# Mutating a nanobody against a FimD/PapC C-terminal domain protein

The target is a FimD/PapC C-terminal domain-containing protein from Enterobacterales: MPDNAEAVQSTQYATLTEGAIGYRKFNVIEGQKILATITLADNSYPPFGASVTNKSNKEVGIVSDKGFVYLAGINPLESLDVLWGDDTRCHIQLPEKIDGTMANVMLLPCK

The starting binder is a nanobody: EVQLVESGGGLVQAGGSLRLSCVASGITVGRSPLAWYRQPPGNERDWVATIFLDFISYADSVKGRFTVSRDNAKNTLYLQMNSLEPEDTATYYCWDYQNKIWGQGTLVTVSS

The target site combines strand residues Leu35, Ser64, Asp65, Phe68, Val69 and Tyr70 with loop residues Phe48, Lys66, Met102, Ala103 and Val105. Numbering runs sequentially along each chain and follows no antibody scheme. All structures and outcomes here come from computation, not experiment.

## Step 1

Q: Binder Tyr97, in CDR3, touches target Leu35, Phe68, Ala103 and Val105 and hydrogen-bonds to the backbone of Met102 and Ala103. What does Y97S do?

A: The design ranks far lower and has no reliable binding pose. Serine is probably too small to cover this hydrophobic patch.

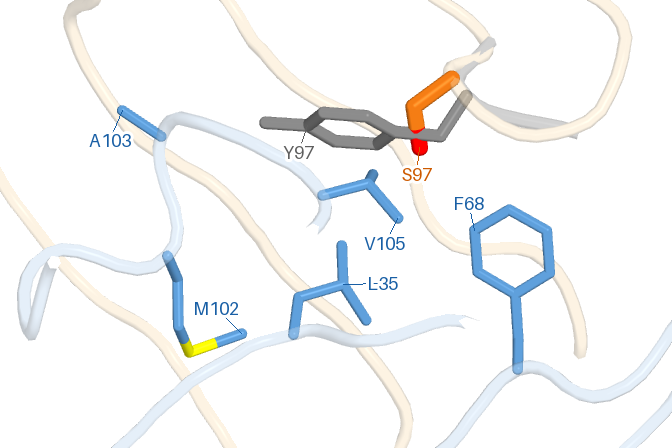
Y97S overlaid on the earlier pose, with the old side chain gray, the new one orange, and target Leu35, Phe68, Met102, Ala103 and Val105 blue. Here and below, any dashes link polar atoms that lie close in one sampled model; the description keeps to bonds found in a majority of the models.

## Step 2

Q: Binder Asn99, in CDR3, hydrogen-bonds to target Lys66. How does N99R fare?

A: Computed binding goes down sharply, and the binder cannot be placed with confidence. A long, positive arginine may be repelled by the lysine.

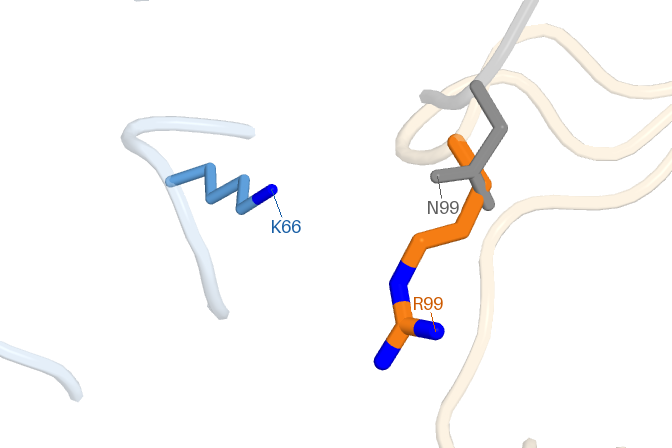
N99R with target Lys66.

## Step 3

Q: Binder Phe55, in CDR2, rests on target Tyr70, while binder Tyr97 holds the hydrophobic patch and backbone described in step 1. What happens with F55Y and Y97F together?

A: The pair ranks higher and is carried forward. The pose shifts: Tyr55 touches target Tyr70 and Met102, Phe97 keeps only target Phe68 and Val105, and binder Arg31 reaches target Phe48. The hydrogen bonds of Tyr97 appear dispensable, though neither mutation can be credited alone.

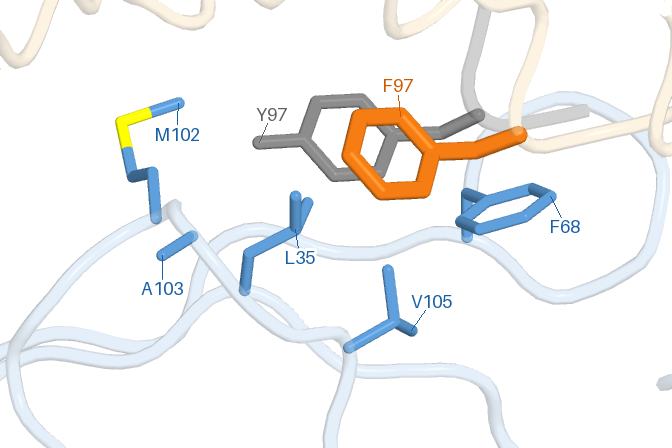
Y97F with target Leu35, Phe68, Met102, Ala103 and Val105.

## Step 4

Q: Binder Phe52, in CDR2, sits among target Leu35, Ser64, Phe68, Val69 and Tyr70. What follows from adding a hydroxyl with F52Y?

A: The mutation is predicted to destabilize the complex greatly. No dependable pose emerges; this largely nonpolar pocket may accommodate the hydroxyl poorly.

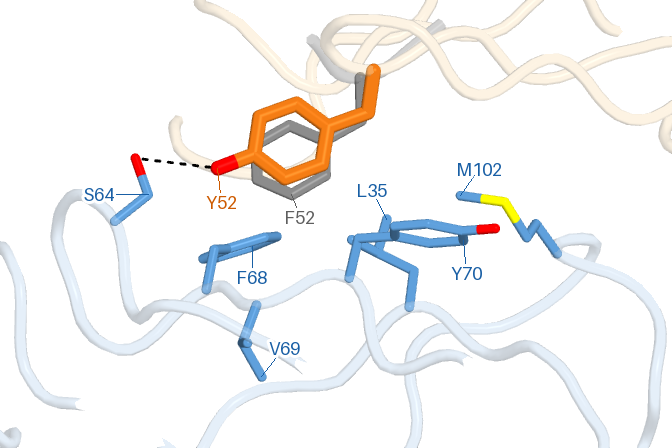
F52Y with target Leu35, Ser64, Phe68, Val69 and Tyr70.

## Step 5

Q: Binder Tyr55 lies against target Tyr70 and Met102. What is the effect of Y55L?

A: It ranks far below the best design so far, with an uncertain pose. Leucine is hydrophobic too, but probably lacks the reach and flat face that suit these neighbors.

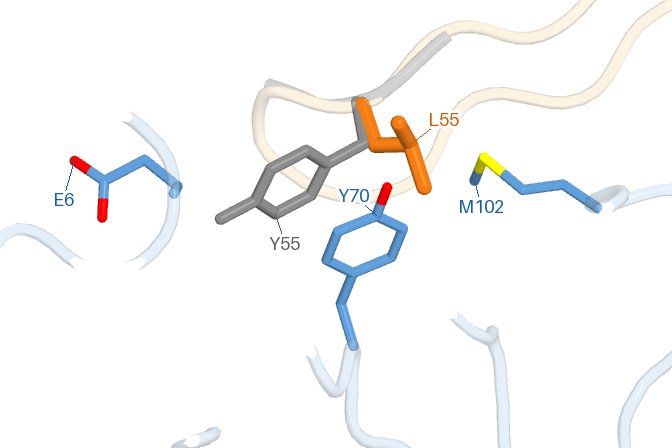
Y55L overlaid on the earlier pose, with target Tyr70 and Met102.

## Step 6

Q: Binder Ile56, in CDR2, only grazes target Met102. How does I56T compare?

A: Computed binding goes up, and the mutation is kept. Thr56 also just brushes Met102, while binder Arg31 gains contact with target Asp65. Local contacts do not explain the improvement, which may come indirectly from how the loops settle.

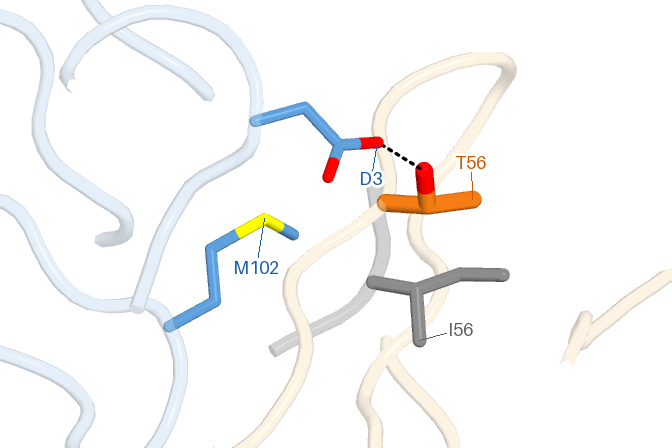
I56T with target Asp3 and Met102.

## Step 7

Q: Binder Thr50, in CDR2, leans on target Met102 and hydrogen-bonds to its backbone. What does T50M do?

A: Computed binding falls steeply, leaving no trustworthy pose. Methionine has no hydroxyl to offer the backbone, and its length may crowd the target loop.

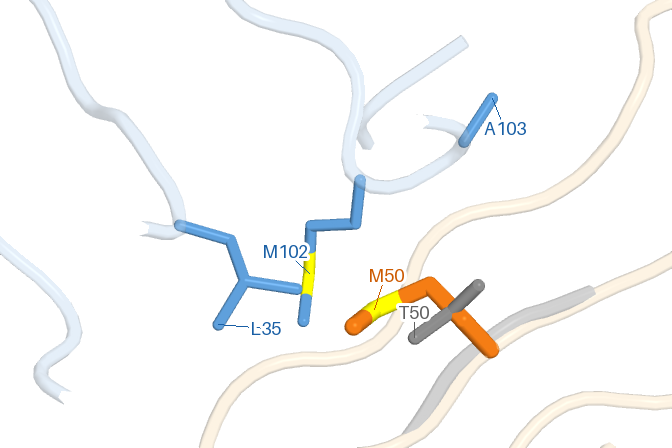
T50M overlaid on the earlier pose, with target Leu35, Met102 and Ala103.

## Step 8

Q: Binder Gln98, in CDR3, now contacts target Lys66 and Phe68. Where does Q98S rank?

A: It is roughly level with the best design so far, so Gln98 stays. Ser98 still touches Phe68, and both it and binder Asn99 gain hydrogen bonds to Lys66. Such bonds may add little because they replace bonds to water.

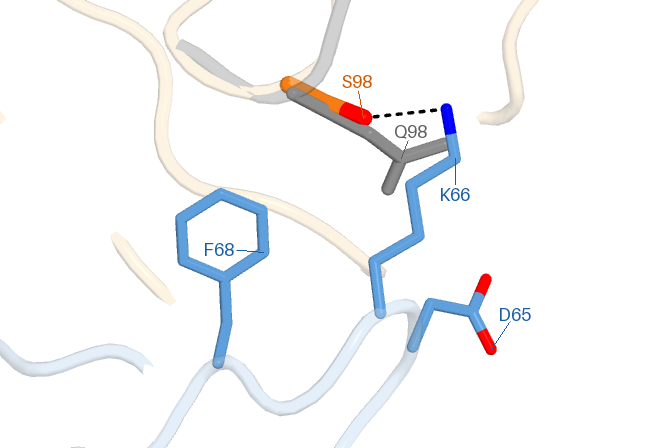
Q98S with target Asp65, Lys66 and Phe68.

## Step 9

Q: What if Q98F instead replaces the same glutamine, beside target Lys66 and Phe68, with an aromatic residue?

A: The design ranks much lower. Phe98 touches both residues and target Asp65, but the pose shifts, and binder Arg31 loses its Asp65 contact and a backbone hydrogen bond with target Ser64. The ring seems to gain contact at the expense of CDR1.

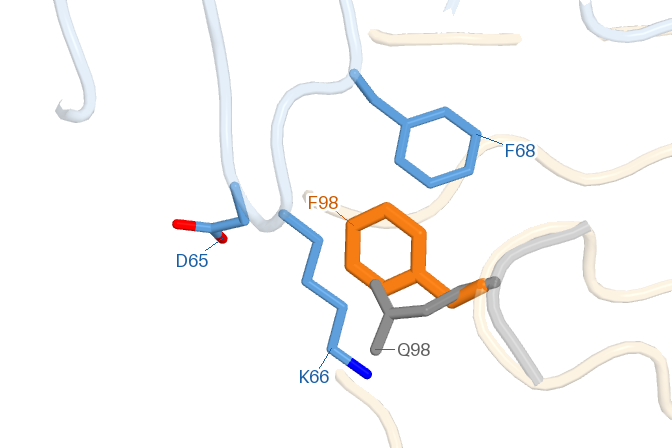
Q98F with the old binder overlaid on the new pose, beside target Asp65, Lys66 and Phe68.

## Step 10

Q: Binder Phe97 meets target Phe68 and Val105. How does F97I fare?

A: Strong destabilization is predicted, and the binder's placement is uncertain. A shorter, branched side chain probably cannot span the patch as a ring does.

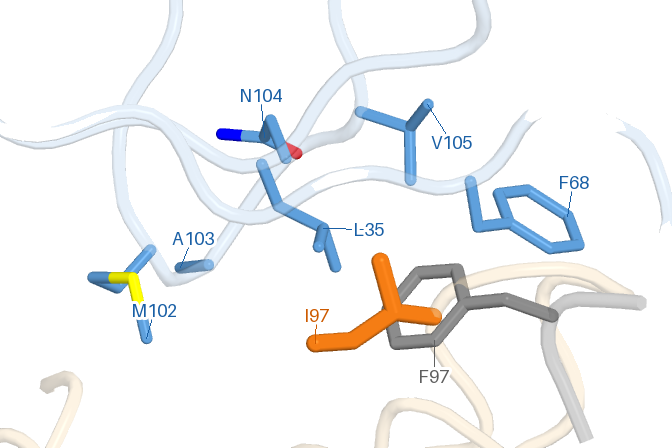
F97I with target Leu35, Phe68 and Met102 through Val105.

## Step 11

Q: Binder Ser57, in CDR2, sits against target Met102. What happens when S57G removes its side chain?

A: The mutation is predicted to stabilize the complex and joins the best design so far. Gly57 hardly reaches Met102, so added contact is not the explanation. Glycine may relieve crowding or allow a more favorable backbone shape.

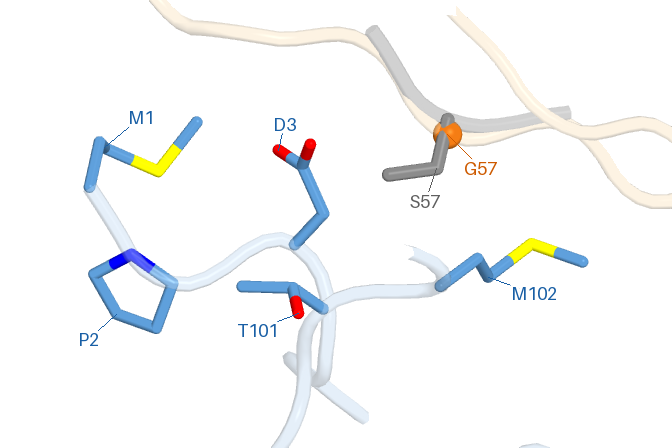
S57G with target Met1, Pro2, Asp3, Thr101 and Met102.

## Step 12

Q: Binder Pro33, in CDR1, touches target Leu35 and Phe68, and binder Gln98 touches target Lys66 and Phe68. What do P33E and Q98Y do together?

A: Computed binding drops a long way, and no reliable pose is found. A charge against nonpolar residues could be costly, as could another ring at 98, but this step cannot separate the two.

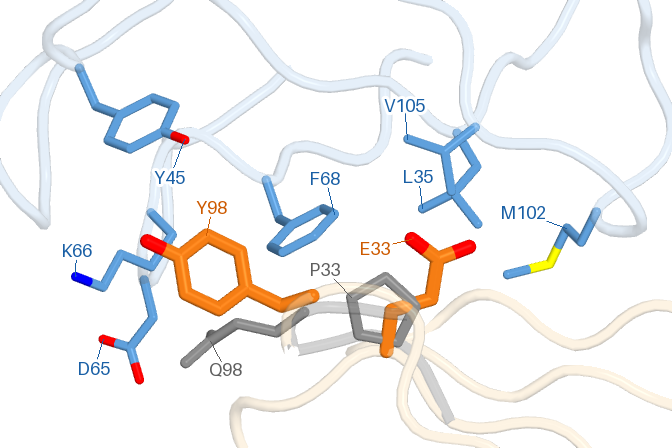
P33E and Q98Y overlaid on the earlier pose, with target residues including Leu35, Lys66 and Phe68.

## Step 13

Q: P33I keeps binder position 33 nonpolar where proline meets target Leu35 and Phe68. How does it rank?

A: It ranks far lower. Ile33 retains both contacts, but binder Ser32 and Phe97 lose theirs with Phe68. Proline's compact, rigid ring may let the surrounding residues close in on the target.

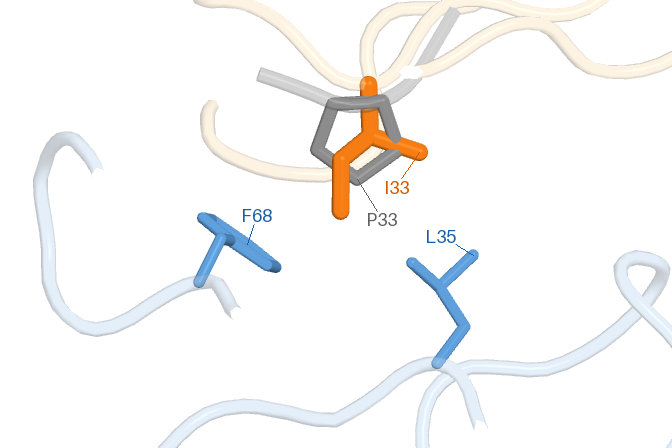
P33I with target Leu35 and Phe68.

## Step 14

Q: Binder Phe52 still occupies the pocket of target Leu35, Ser64, Phe68, Val69 and Tyr70. What does F52H do?

A: It is predicted to destabilize the complex severely, with no convincing pose. Histidine's smaller, more polar ring is probably a poor match for the hydrophobic lining.

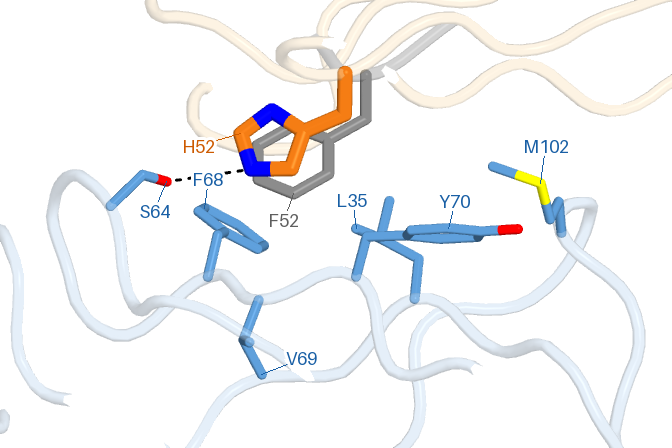
F52H with target Leu35, Ser64, Phe68, Val69 and Tyr70.

## Step 15

Q: With Gly57 now in the binder, Phe97 still touches target Phe68 and Val105. What does F97I do in this background?

A: Computed binding again goes down sharply. This time there is a pose, in which Ile97 reaches only Phe68. Binder Arg31 loses its Ser64 hydrogen bond and Asp65 packing on the target, and binder Ser32 leaves Phe68. The ring may therefore help seat CDR1 as well.

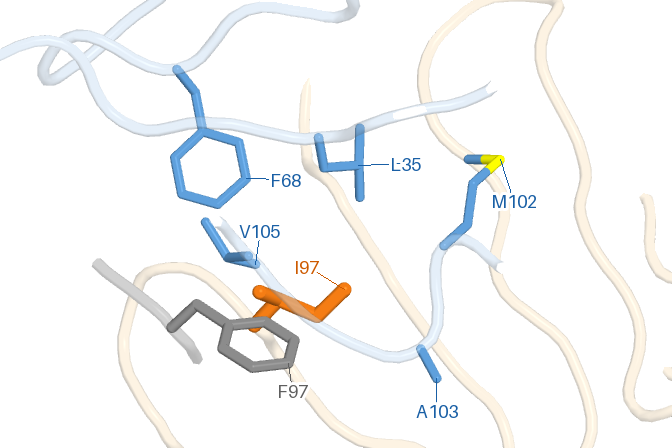
F97I with target Leu35, Phe68, Met102, Ala103 and Val105.

## Step 16

Q: Binder Gly57 makes only glancing contact with target Met102. What comes of adding a hydrophobic side chain with G57L?

A: The variant ranks much lower and cannot be placed reliably. Glycine outranks both serine and leucine here, suggesting limited room or a need for backbone flexibility.

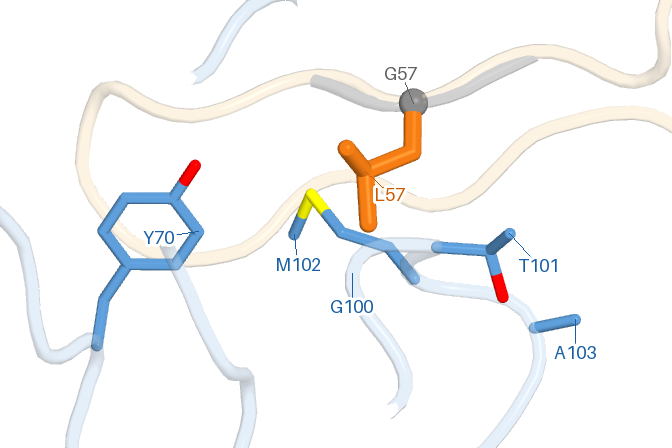
G57L overlaid on the earlier pose, with target Tyr70 and Gly100 through Ala103.

## Step 17

Q: Binder Phe52 contacts target Leu35, Ser64, Phe68, Val69 and Tyr70. How does F52Y fare now that the binder carries Thr56 and Gly57?

A: A large destabilization is predicted once more. Tyr52 keeps Leu35 and Tyr70 and hydrogen-bonds to Ser64, but loses Phe68 and Val69. Binder Tyr37 gains a hydrogen bond to the backbone of target Ala103, while binder Arg31 loses contacts with target Phe48, Ser64 and Asp65. The new bonds apparently cannot repay these losses.

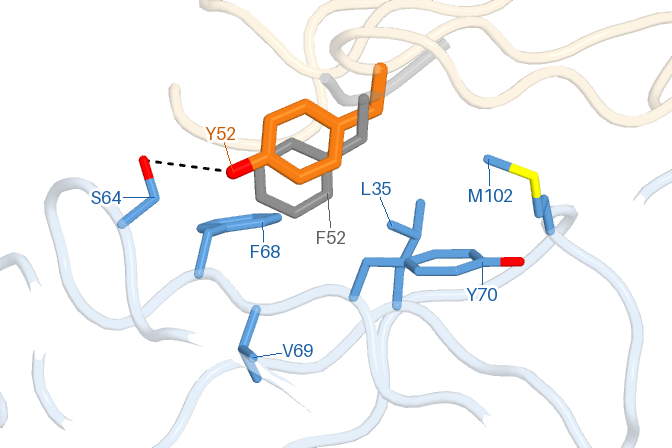
F52Y with target Leu35, Ser64, Phe68, Val69 and Tyr70.

## Step 18

Q: What happens when F52I replaces the binder's phenylalanine in that same pocket with an aliphatic residue?

A: Computed binding goes far down. Ile52 keeps target Leu35, Ser64, Phe68 and Val69 but misses Tyr70. Binder Tyr37 gains the backbone hydrogen bond to target Ala103 and binder Phe97 reaches target Leu35, yet binder Ser32 and Tyr55 lose target Phe68 and Met102, respectively. The pocket seems to need the ring's shape as well as its hydrophobicity.

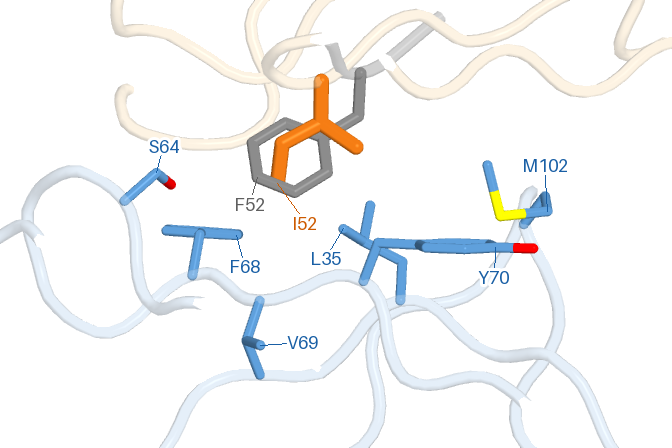
F52I with target Leu35, Ser64, Phe68, Val69 and Tyr70.

## What this target wants from a binder

The best design overall comes from step 11. It carries F55Y, I56T, S57G and Y97F, ranks far higher than the start, and has a confidently predicted interface.

Its sequence is: EVQLVESGGGLVQAGGSLRLSCVASGITVGRSPLAWYRQPPGNERDWVATIFLDYTGYADSVKGRFTVSRDNAKNTLYLQMNSLEPEDTATYYCWDFQNKIWGQGTLVTVSS

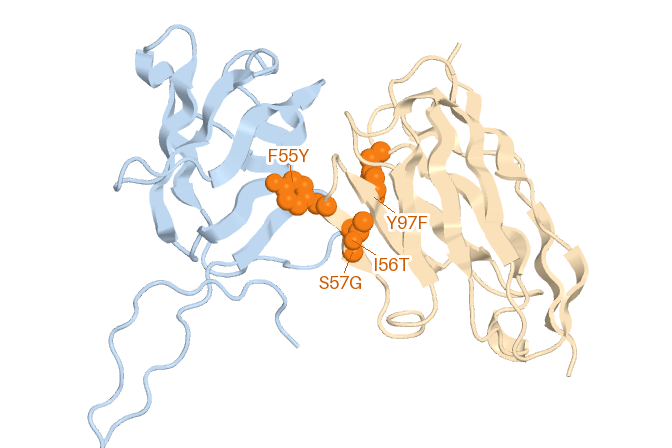
The final complex, with the target pale blue, the binder pale orange, and side chains that differ from the start as orange spheres.

The predictions favor a closely fitted nonpolar core over target Leu35, Phe68, Tyr70 and Val105: phenylalanine at binder position 52, an aromatic ring at 97 and proline at 33. Around target Met102, they favor binder Thr50 with its hydrogen bond to the backbone, an aromatic residue at 55, threonine at 56 and glycine at 57.

At the polar edge, binder position 98 accepts glutamine or serine. Binder Arg31 forms a modelled salt bridge with target Asp65, and binder Ser32 and framework Trp47 add packing, although none of these three is tested by mutation.

The predictions argue against polar rings at 52, aliphatic replacements for the rings at 52, 55 and 97, serine at 97, added bulk at 33, 50, 57 or 98, and arginine at 99. They favor preserving the fit of all three binding loops over gaining an extra hydrogen bond or contact that disturbs it.